The target was a DUF2171 domain-containing protein from Hyphomicrobiales.

Target sequence (residues cited without a prefix): MASASQIREHMDVISSDKKTVGKVDHMEGTDKIKLTKQSSPDGQHHHFIPMSWVDHVDQHVHLNKSGADVTLHWQHGRQ

Starting antibody Fv (heavy chain H: and light chain L:, each numbered sequentially): VH: QVQLVQSGAEVKKPGASVKVSCKAFGYTFTDYAIHWVRQAPGQGLEWVGWIYPGDGDTNYAQKFQGRVTMTRDTSISTAYMELSRLRSDDTAVYYCARSRLSLYAFDIWGQGTMVTVSS VL: DIQMTQSPSSVSASVGDRVTIACRASESLSIFFNWYQQRPGKAPQLLIYADTVLQSGVPSRFSGSGSGTDFTLTINSLQPEDFATYYCQQVKRLPWTFGGGTKLEIK

Predicted structure:
């Protein structure tokens, strides 16, 4: 469906309930989207979301997960 | 079952330091962040900072930077907050609270430690 | 810093009433918003996180609504144990900040 090549730096990432959850930093391989540090509440660590959460891509990355589901399950970078 | 237990009340003079402990029970201490939040008498809540016990990483609110140090001892599942150069307006109840690492909702709180700073 | 403004500062209500408490943020918060209850002499307890998600064990008479800058906590059918001070919190950007609190008093 959506492919890793459609995901570009600075794109907004939008939840299924239309909340902005962050901005793309870059793809980590072909299976994870790395979000900017500024997208994380601590401002110091990246979060990662799987490509399987992507519903479609236009000017933005649109997820099939609600904003709440994103924050419950996204991967903290620990760095 | 899951709980945070804090050290007892402290009375200090201006210029002194205080070190408050927060011992975790019933969960894996290194899987959650520990936050410190204070509440002056009759006032609201103020976030002081956090420590991630897994690697000891810390983040302090700017107003406390240079006066606060947060540490932990993973062998006894205990976090510490030390506040130096105490002033009378540091008088407050100091709470520890945990959160998931990437979801900053404070789901378990310690009972609070009253720190009184008076000359 | 993100400023959190709660209103009203206090409210009096009777058992069985529906009560609403408002919180306004100085910038959009998206999903980075929580509610806490603090009973007199006790530590705060988490009620709601991620804007609207009820914490485990919280009675269903509590609900959260709103988005962006404007958030509401609703208590349907107020119970005697709901007498407390309620705090909103943003966790979008450090430092985390709390609202000034709303004290709910039983008539």
């Amino acid at each position: 469906m959506a492919s890793a090549s459609q995901i570009r730096e600075h794109m907004d990432v939008i939840s299924s309930d239309k909340k902005t959850v962050g901005k793309v930093d870059h793809m980590e391989g072909t299976d994870k989207i790395k979000l900017t540090k500024q997208s994380s509440p601590d401002g110091q660590h990246h979060h990662f979301i799987p490509m399987s959460w992507v519903d479609h891509v236009d000017q933005h990355v649109h997820l099939n997960k609600s904003g709440a589901d994103v924050t419950l399950h996204w991967q903290h970078g620990r760095q | 079952q899951v709980q945070l237990v804090q050290s007892g009340a402290e009375v200090k003079k201006p210029g002194a330091s205080v070190k408050v402990s927060c011992k975790a029970f019933g969960y894996t201490f290194t899987d959650y962040a520990i936050h410190w939040v204070r509440q002056a008498p009759g006032q609201g809540l103020e976030w002081v900072g956090w420590i991630y016990p897994g690697d000891g990483d810390t983040n302090y609110a700017q107003k406390f930077q240079g006066r606060v140090t947060m540490t932990r001892d993973t062998s006894i599942s205990t976090a510490y907050m030390e506040l130096s150069r105490l002033r009378s307006d540091d008088t407050a109840v100091y709470y520890c609270a945990r959160s998931r690492l990437s979801l900053y909702a404070f789901d378990i709180w310690g009972q609070g430690t009253m720190v009184t700073v008076s000359s | 810093d993100i400023q959190m403004t709660q209103s009203p500062s206090s409210v009096s209500a009777s058992v069985g009433d529906r009560v609403t408490i408002a919180c306004r943020a100085s910038e959009s918060l998206s999903i980075f918003f929580n509610w806490y209850q603090q009973r007199p002499g006790k530590a705060p307890q988490l009620l709601i996180y991620a804007d609207t998600v009820l914490q485990s064990g919280v009675p269903s008479r509590f609900s959260g609504s709103g988005s962006g800058t404007d958030f509401t906590l609703t208590i349907n059918s107020l119970q005697p144990e709901d007498f407390a001070t309620y705090y909103c919190q943003q966790v979008k950007r450090l430092p985390w900040t709390f609202g000034g609190g709303t004290k709910l008093e039983i008539k």

All structures here were predicted, and every judgment of binding was computed from them rather than measured.

## Mutant 1

L:V91G removed a CDR-L3 side chain that only grazed target Pro41. The mutant was expected to be a weaker binder, so the starting design remained the baseline. No reliable complex emerged, but glycine may have loosened the loop or left a cavity.

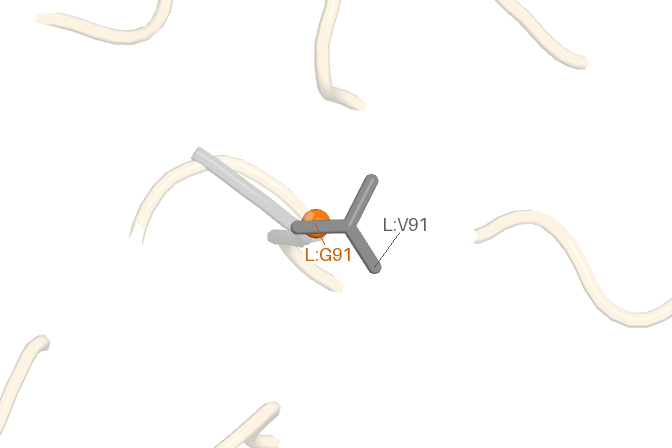
The L:V91G site, with the old side chain gray and the new orange; target residues, blue elsewhere, were too distant to draw. The close-ups each come from a single predicted structure, whose polar contacts are dashed; the text goes by what most predictions agree on, which may be fewer bonds.

## Mutant 2

L:V91I added a carbon to the same valine beside Pro41. This was expected to give a stronger binder, and it became the baseline. Isoleucine also just grazed Pro41, so the contacts did not explain the gain; it perhaps filled the local space better.

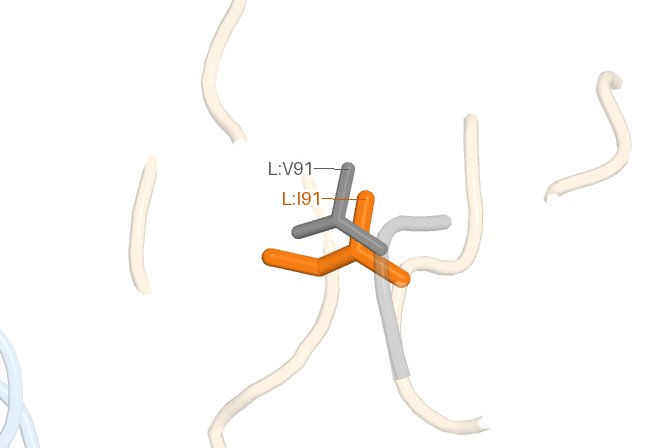
The L:V91I site, with no target residue near enough to draw.

## Mutant 3

H:S102P and H:L103P in CDR-H3 came with L:L29E and L:I31V in CDR-L1. The H:Ser102 backbone had hydrogen-bonded to Trp74, H:Leu103 had brushed Thr71 and Leu72, and L:Ile31 had lain against Lys19, Val21, Gly67 and Thr71. L:Leu29 had no consistent contact.

Expected to be a much weaker binder, the mutant was dropped. It could not be placed reliably; consecutive prolines or the new charge might have distorted the loops.

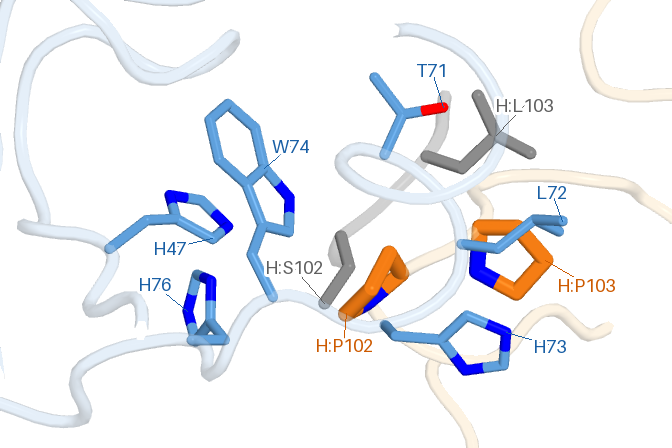
H:S102P and H:L103P near target Thr71, Leu72 and Trp74.

## Mutant 4

H:L103N put an amide in place of the leucine brushing Thr71 and Leu72. Predicted binding was about the same, and the baseline stood. Asparagine settled against Thr71, and H:Ser102 gained hydrogen bonds to the Thr71 and Leu72 backbones. The cost of desolvating polar groups may have offset these gains.

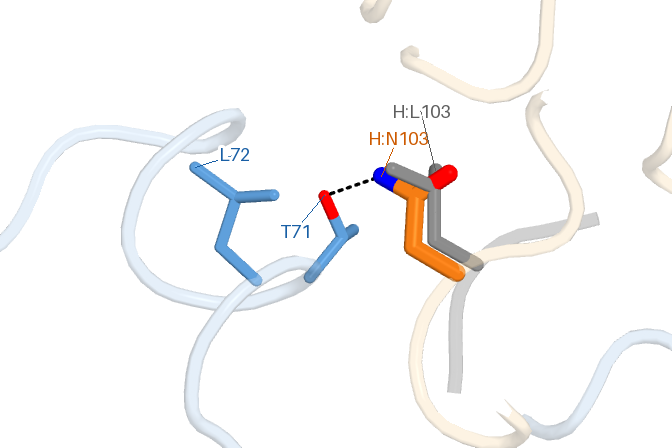
H:L103N beside target Thr71 and Leu72.

## Mutant 5

L:I31S shrank the residue covering Lys19, Val21, Gly67 and Thr71, while L:I91W enlarged the one grazing Pro41. The pair was expected to make a weaker binder and was not kept. Tryptophan rested on Pro41 and Thr71, but serine only skimmed its patch, and H:Tyr104 lost its packing against Asp42. Either lost nonpolar cover or crowding could have been responsible.

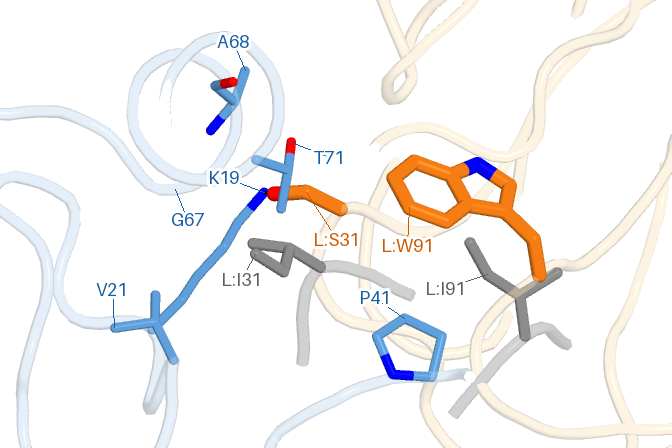
L:I31S and L:I91W with target Lys19, Val21, Pro41 and Thr71.

## Mutant 6

H:S102F, L:F32Y, L:Y49Q and L:D51E changed, respectively, the residues that bonded to Trp74, touched Pro41, covered Leu72 and formed a salt bridge with Lys19. A much weaker binder was expected, and all four were discarded. With no dependable model of the complex, the loss could not be assigned to any one mutation.

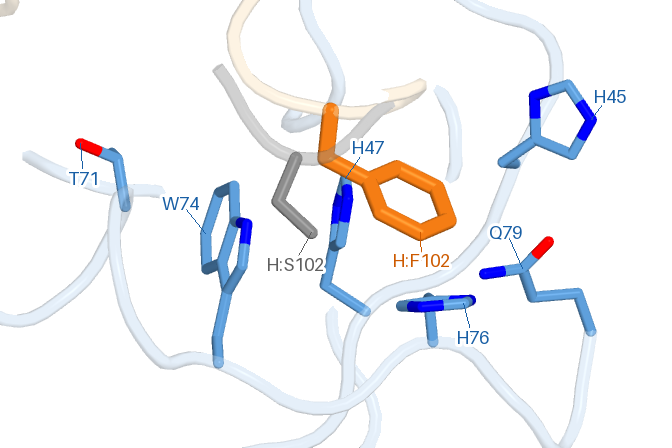
H:S102F among target His47, Thr71, Trp74 and His76.

## Mutant 7

L:Ile91 was still the only retained change when H:L101H replaced the CDR-H3 leucine lying against His76 and Arg78. This mutant was expected to be a weaker binder, so leucine stayed. Histidine kept the His76 contact and added a backbone hydrogen bond to it, but Arg78 lost H:Tyr52 and its salt bridges to H:Asp55 and H:Asp57. Leucine probably helped organize this edge of the interface.

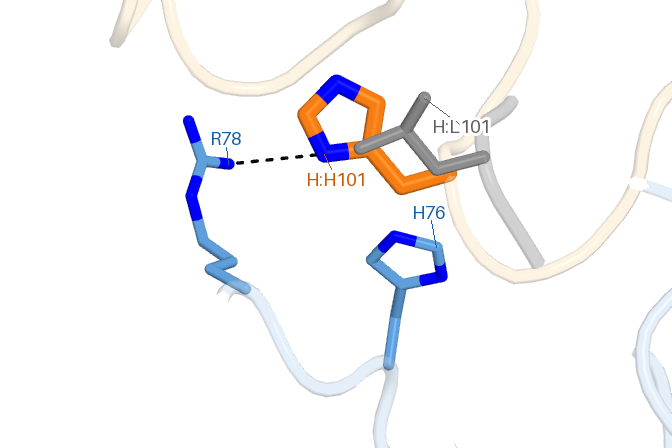
H:L101H beside target His76 and Arg78.

## Mutant 8

H:L103T put a small, branched side chain where leucine brushed Thr71 and Leu72. It was expected to be a stronger binder and was carried forward. Threonine fitted against both helix residues, H:Ser102 and L:Trp96 gained hydrogen bonds to the Thr71 and Pro41 backbones, respectively, and H:Trp50 met Asp42. Its compact shape may have seated the loop better than leucine or asparagine.

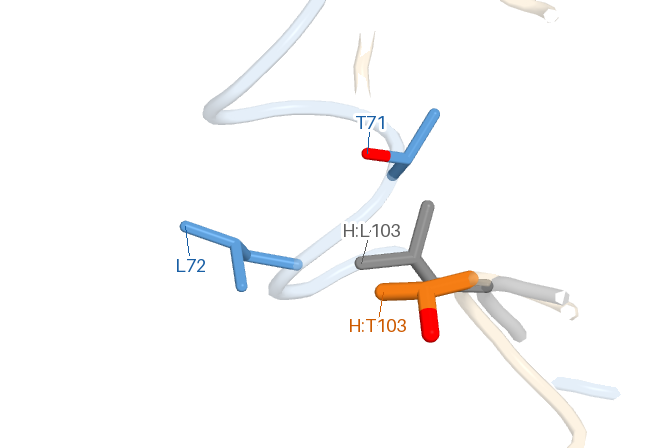
H:L103T beside target Thr71 and Leu72.

## Mutant 9

H:S102P removed the hydroxyl bonded to the Thr71 backbone, and L:L94E replaced a CDR-L3 leucine grazing Pro41 and Asp42. The expectation was a weaker binder, and the baseline held. Proline kept the backbone bond to Trp74 and leaned on that residue, while glutamate pressed against Asp42. The lost Thr71 bond or the neighboring negative charges could have hurt in this background.

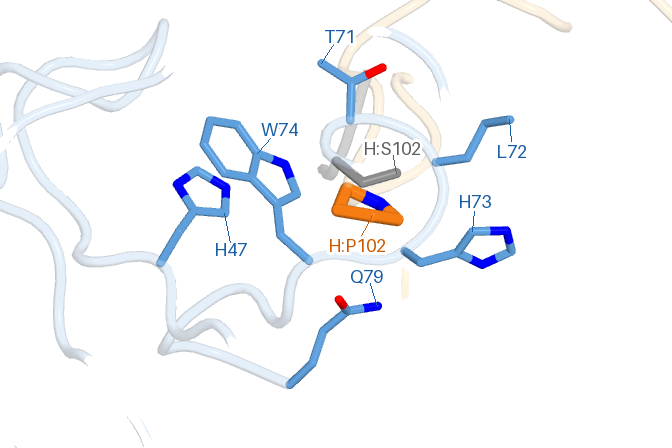
H:S102P near target Thr71, Leu72 and Trp74.

## Mutant 10

H:D55I removed a CDR-H2 carboxylate paired with Arg78. The mutant was expected to bind about equally well and was not adopted. Isoleucine only brushed His45, and Arg78 also lost H:Tyr52 and H:Asp57. New contacts from H:Trp50 and H:Asp57 to His45 may have compensated.

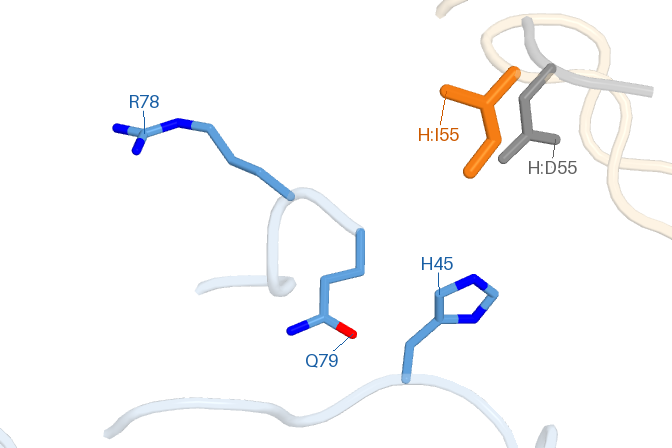
H:D55I with target His45, Arg78 and Gln79.

## Mutant 11

L:K92R exchanged a CDR-L3 lysine that had no persistent target contact. Expected binding hardly moved, so lysine stayed. Arginine hydrogen-bonded to the Gln38 backbone while H:Trp50 lost its packing on Asp42, possibly an even trade.

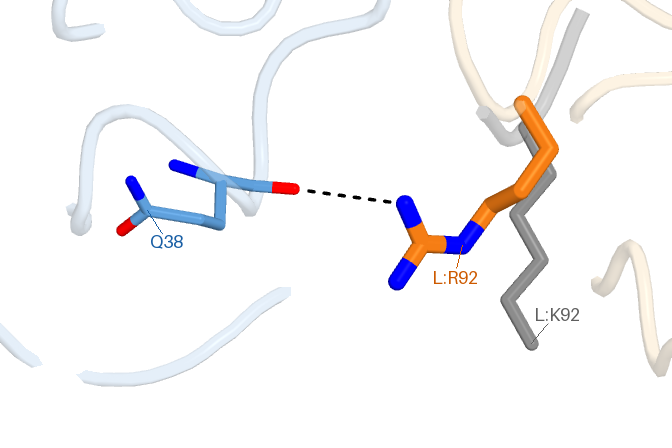
L:K92R beside target Gln38.

## Mutant 12

L:I31V trimmed the side chain covering Lys19, Val21, Gly67 and Thr71. The result was expected to be a stronger binder and became the baseline. Valine retained Lys19 and Gly67, H:Trp50 gained His45, and the H:Asp57 salt bridge to Arg78 disappeared. These shifts offered no clear explanation.

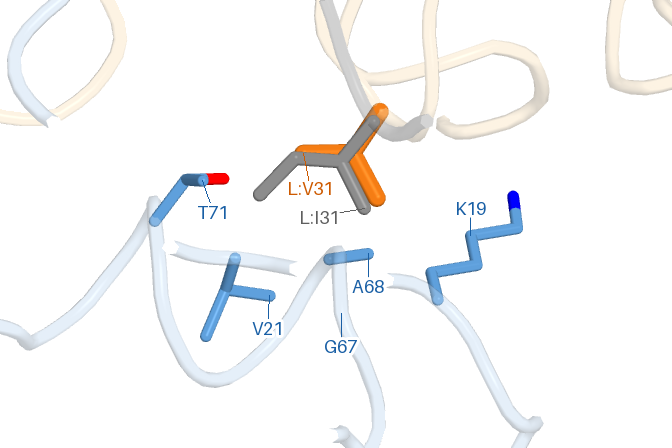
L:I31V among target Lys19, Val21, Gly67 and Thr71.

## Mutant 13

H:S102P replaced the serine bonded to Thr71 and Trp74, while L:I91V shortened an isoleucine that by now sat against Pro41. This combination was expected to be a much weaker binder and was set aside. Proline held Trp74 but lost the Thr71 bond, valine scarcely reached Pro41, and H:Leu101 lost a backbone bond to His47. Valine's earlier showing against isoleucine suggested that the reversion contributed.

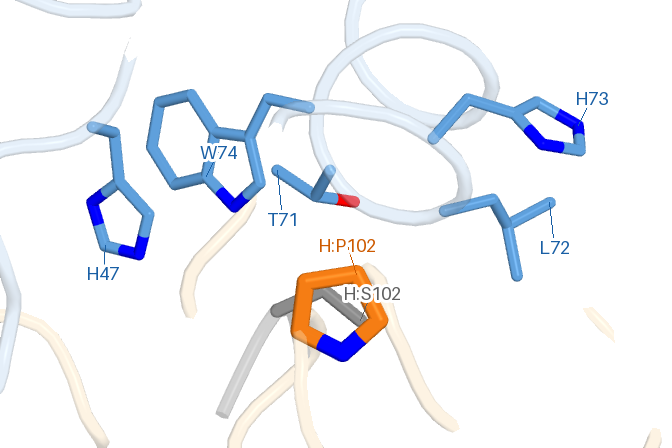
H:S102P with target His47, Thr71 and Trp74.

## Mutant 14

H:D55I returned alongside L:L29V. The aspartate now only skimmed His45 and Gln79, and the leucine had no regular target partner. A stronger binder was expected, and both mutations were kept.

H:Ile55 lay against Arg78. L:Val29 stayed off the target, but L:Val31 gained Val21 and Thr71, and L:Ser30 traded its bond to the Thr20 backbone for packing on Lys19. Since H:D55I alone had been neutral, a resettled CDR-L1 was a plausible cause, although the baseline had also changed.

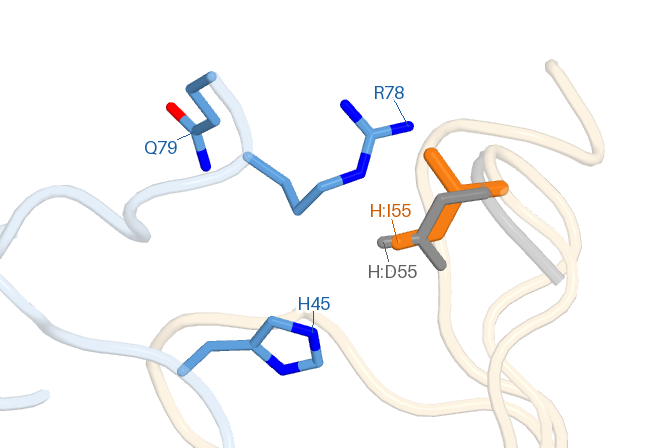
H:D55I near target His45, Arg78 and Gln79.

## Mutant 15

H:S99N and H:A105D, at CDR-H3 positions without lasting target contacts, joined H:S102P and L:L94E. H:Ser102 had been bonded to Leu72 and Trp74, and L:Leu94 had rested on Asp42. The mutant was expected to be a stronger binder and took over as the baseline.

Proline packed against Trp74 and kept the backbone bond, while glutamate only grazed Pro41 and Asp42. H:Tyr52 gained Gln44, H:Leu101 gained His45, and Arg78 exchanged H:Ile55 for a salt bridge with H:Asp57. H:Asn99 and H:Asp105 remained off the target but may have helped the loop accommodate proline; no mutant isolated their effect.

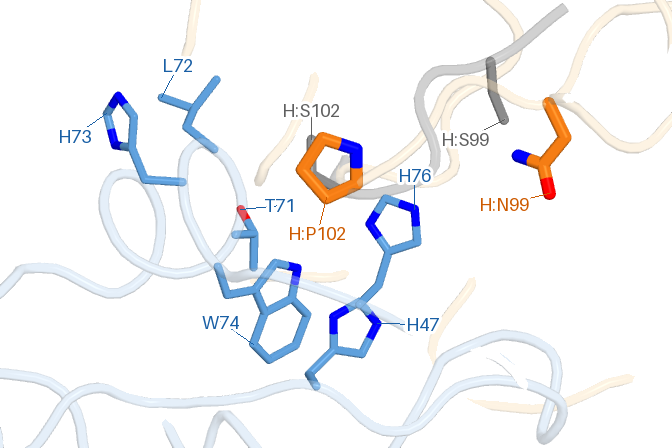
H:S102P and H:S99N with target Leu72, Trp74 and His76.

## Mutant 16

H:L101H, H:P102N and H:T103L rewrote the stretch lying against His45, His76, Trp74 and Leu72, while L:E94A shortened the residue grazing Pro41 and Asp42. Together they were expected to make a much weaker binder, and none was kept.

Asparagine added hydrogen bonds to the Leu72 and Trp74 backbones, but histidine lost His45, H:Tyr52 lost Gln44 and Arg78, and the H:Asp57 salt bridge broke. The losses around Arg78 echoed H:L101H alone, making it a likely contributor.

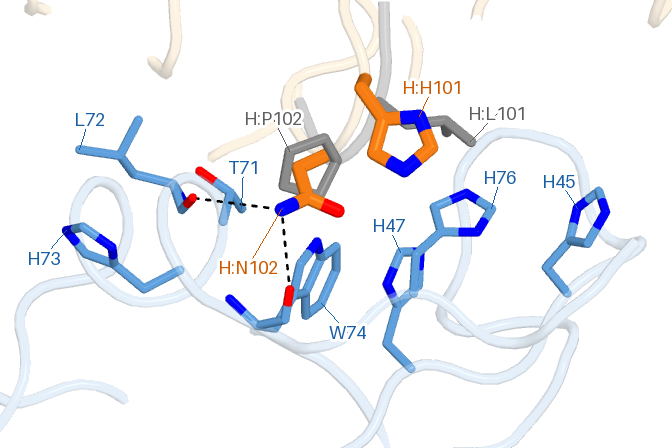
H:P102N and H:L101H near target His45, Leu72, Trp74 and His76.

## Mutant 17

L:K92I removed the charge from a lysine now brushing Ser40 and Pro41. Binding was expected to be essentially unchanged, and the baseline was retained. Isoleucine grazed Pro41, L:Ser30 regained its bond to the Thr20 backbone, and both L:Ser30 and L:Val31 lost their packing on Lys19. As with arginine, this peripheral position seemed tolerant.

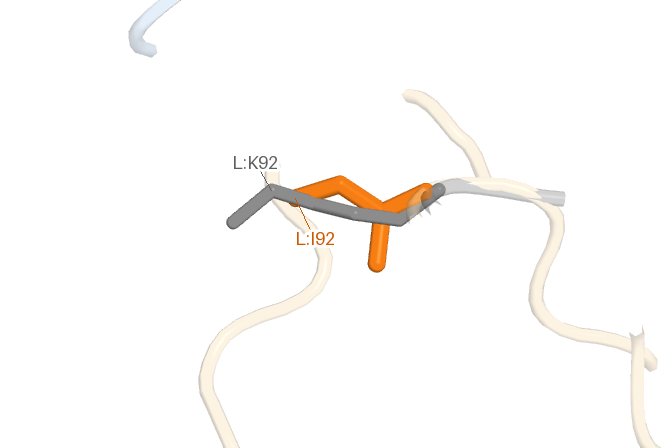
The L:K92I site, with no target residue near enough to draw.

## What the predictions favored

Mutant 15 was the best design and was expected to be a much stronger binder than the start. It carried H:D55I, H:S99N, H:S102P, H:L103T, H:A105D, L:L29V, L:I31V, L:V91I and L:L94E.

Final sequence: VH: QVQLVQSGAEVKKPGASVKVSCKAFGYTFTDYAIHWVRQAPGQGLEWVGWIYPGIGDTNYAQKFQGRVTMTRDTSISTAYMELSRLRSDDTAVYYCARNRLPTYDFDIWGQGTMVTVSS VL: DIQMTQSPSSVSASVGDRVTIACRASESVSVFFNWYQQRPGKAPQLLIYADTVLQSGVPSRFSGSGSGTDFTLTINSLQPEDFATYYCQQIKREPWTFGGGTKLEIK

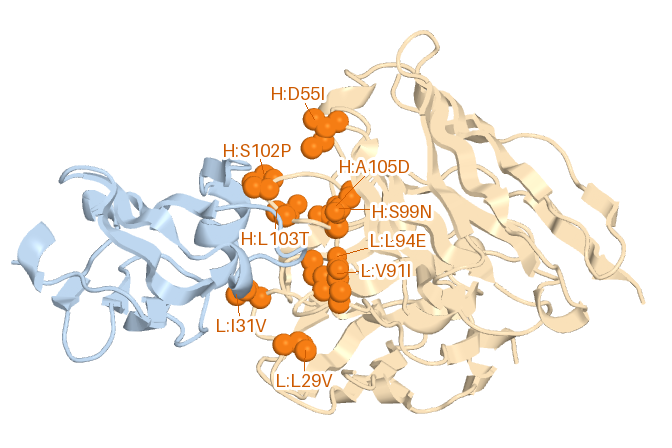
The final complex, with the target pale blue, the binder pale orange and side chains that differ from the start as orange spheres.

The predictions favored aromatic side chains around the target loop from Pro41 to His45, supplied by H:Trp50, H:Tyr52, H:Tyr104, L:Phe32 and L:Trp96. Acidic residues met the flanking positive charges, L:Asp51 at Lys19 and H:Asp57 at Arg78, although the latter bridge was dispensable in some backgrounds. CDR-H3 did best with nonpolar H:Leu101 against His76, a backbone hydrogen bond from H:102 to Trp74, and compact H:Thr103 joining L:Tyr49 and L:Val53 on Leu72. In the light chain, modest branched hydrophobes were preferred: L:Val31 over Lys19 and Gly67, and L:Ile91 near Pro41.

The models disfavored glycine at L:91 and histidine at H:101, as well as serine at L:31 paired with tryptophan at L:91. Proline at H:102 was favored only in the combination that included H:Asn99 and H:Asp105. Extra hydrogen bonds alone did not reliably improve predicted binding; the gains traceable to single mutations all came from small changes in side-chain size and branching.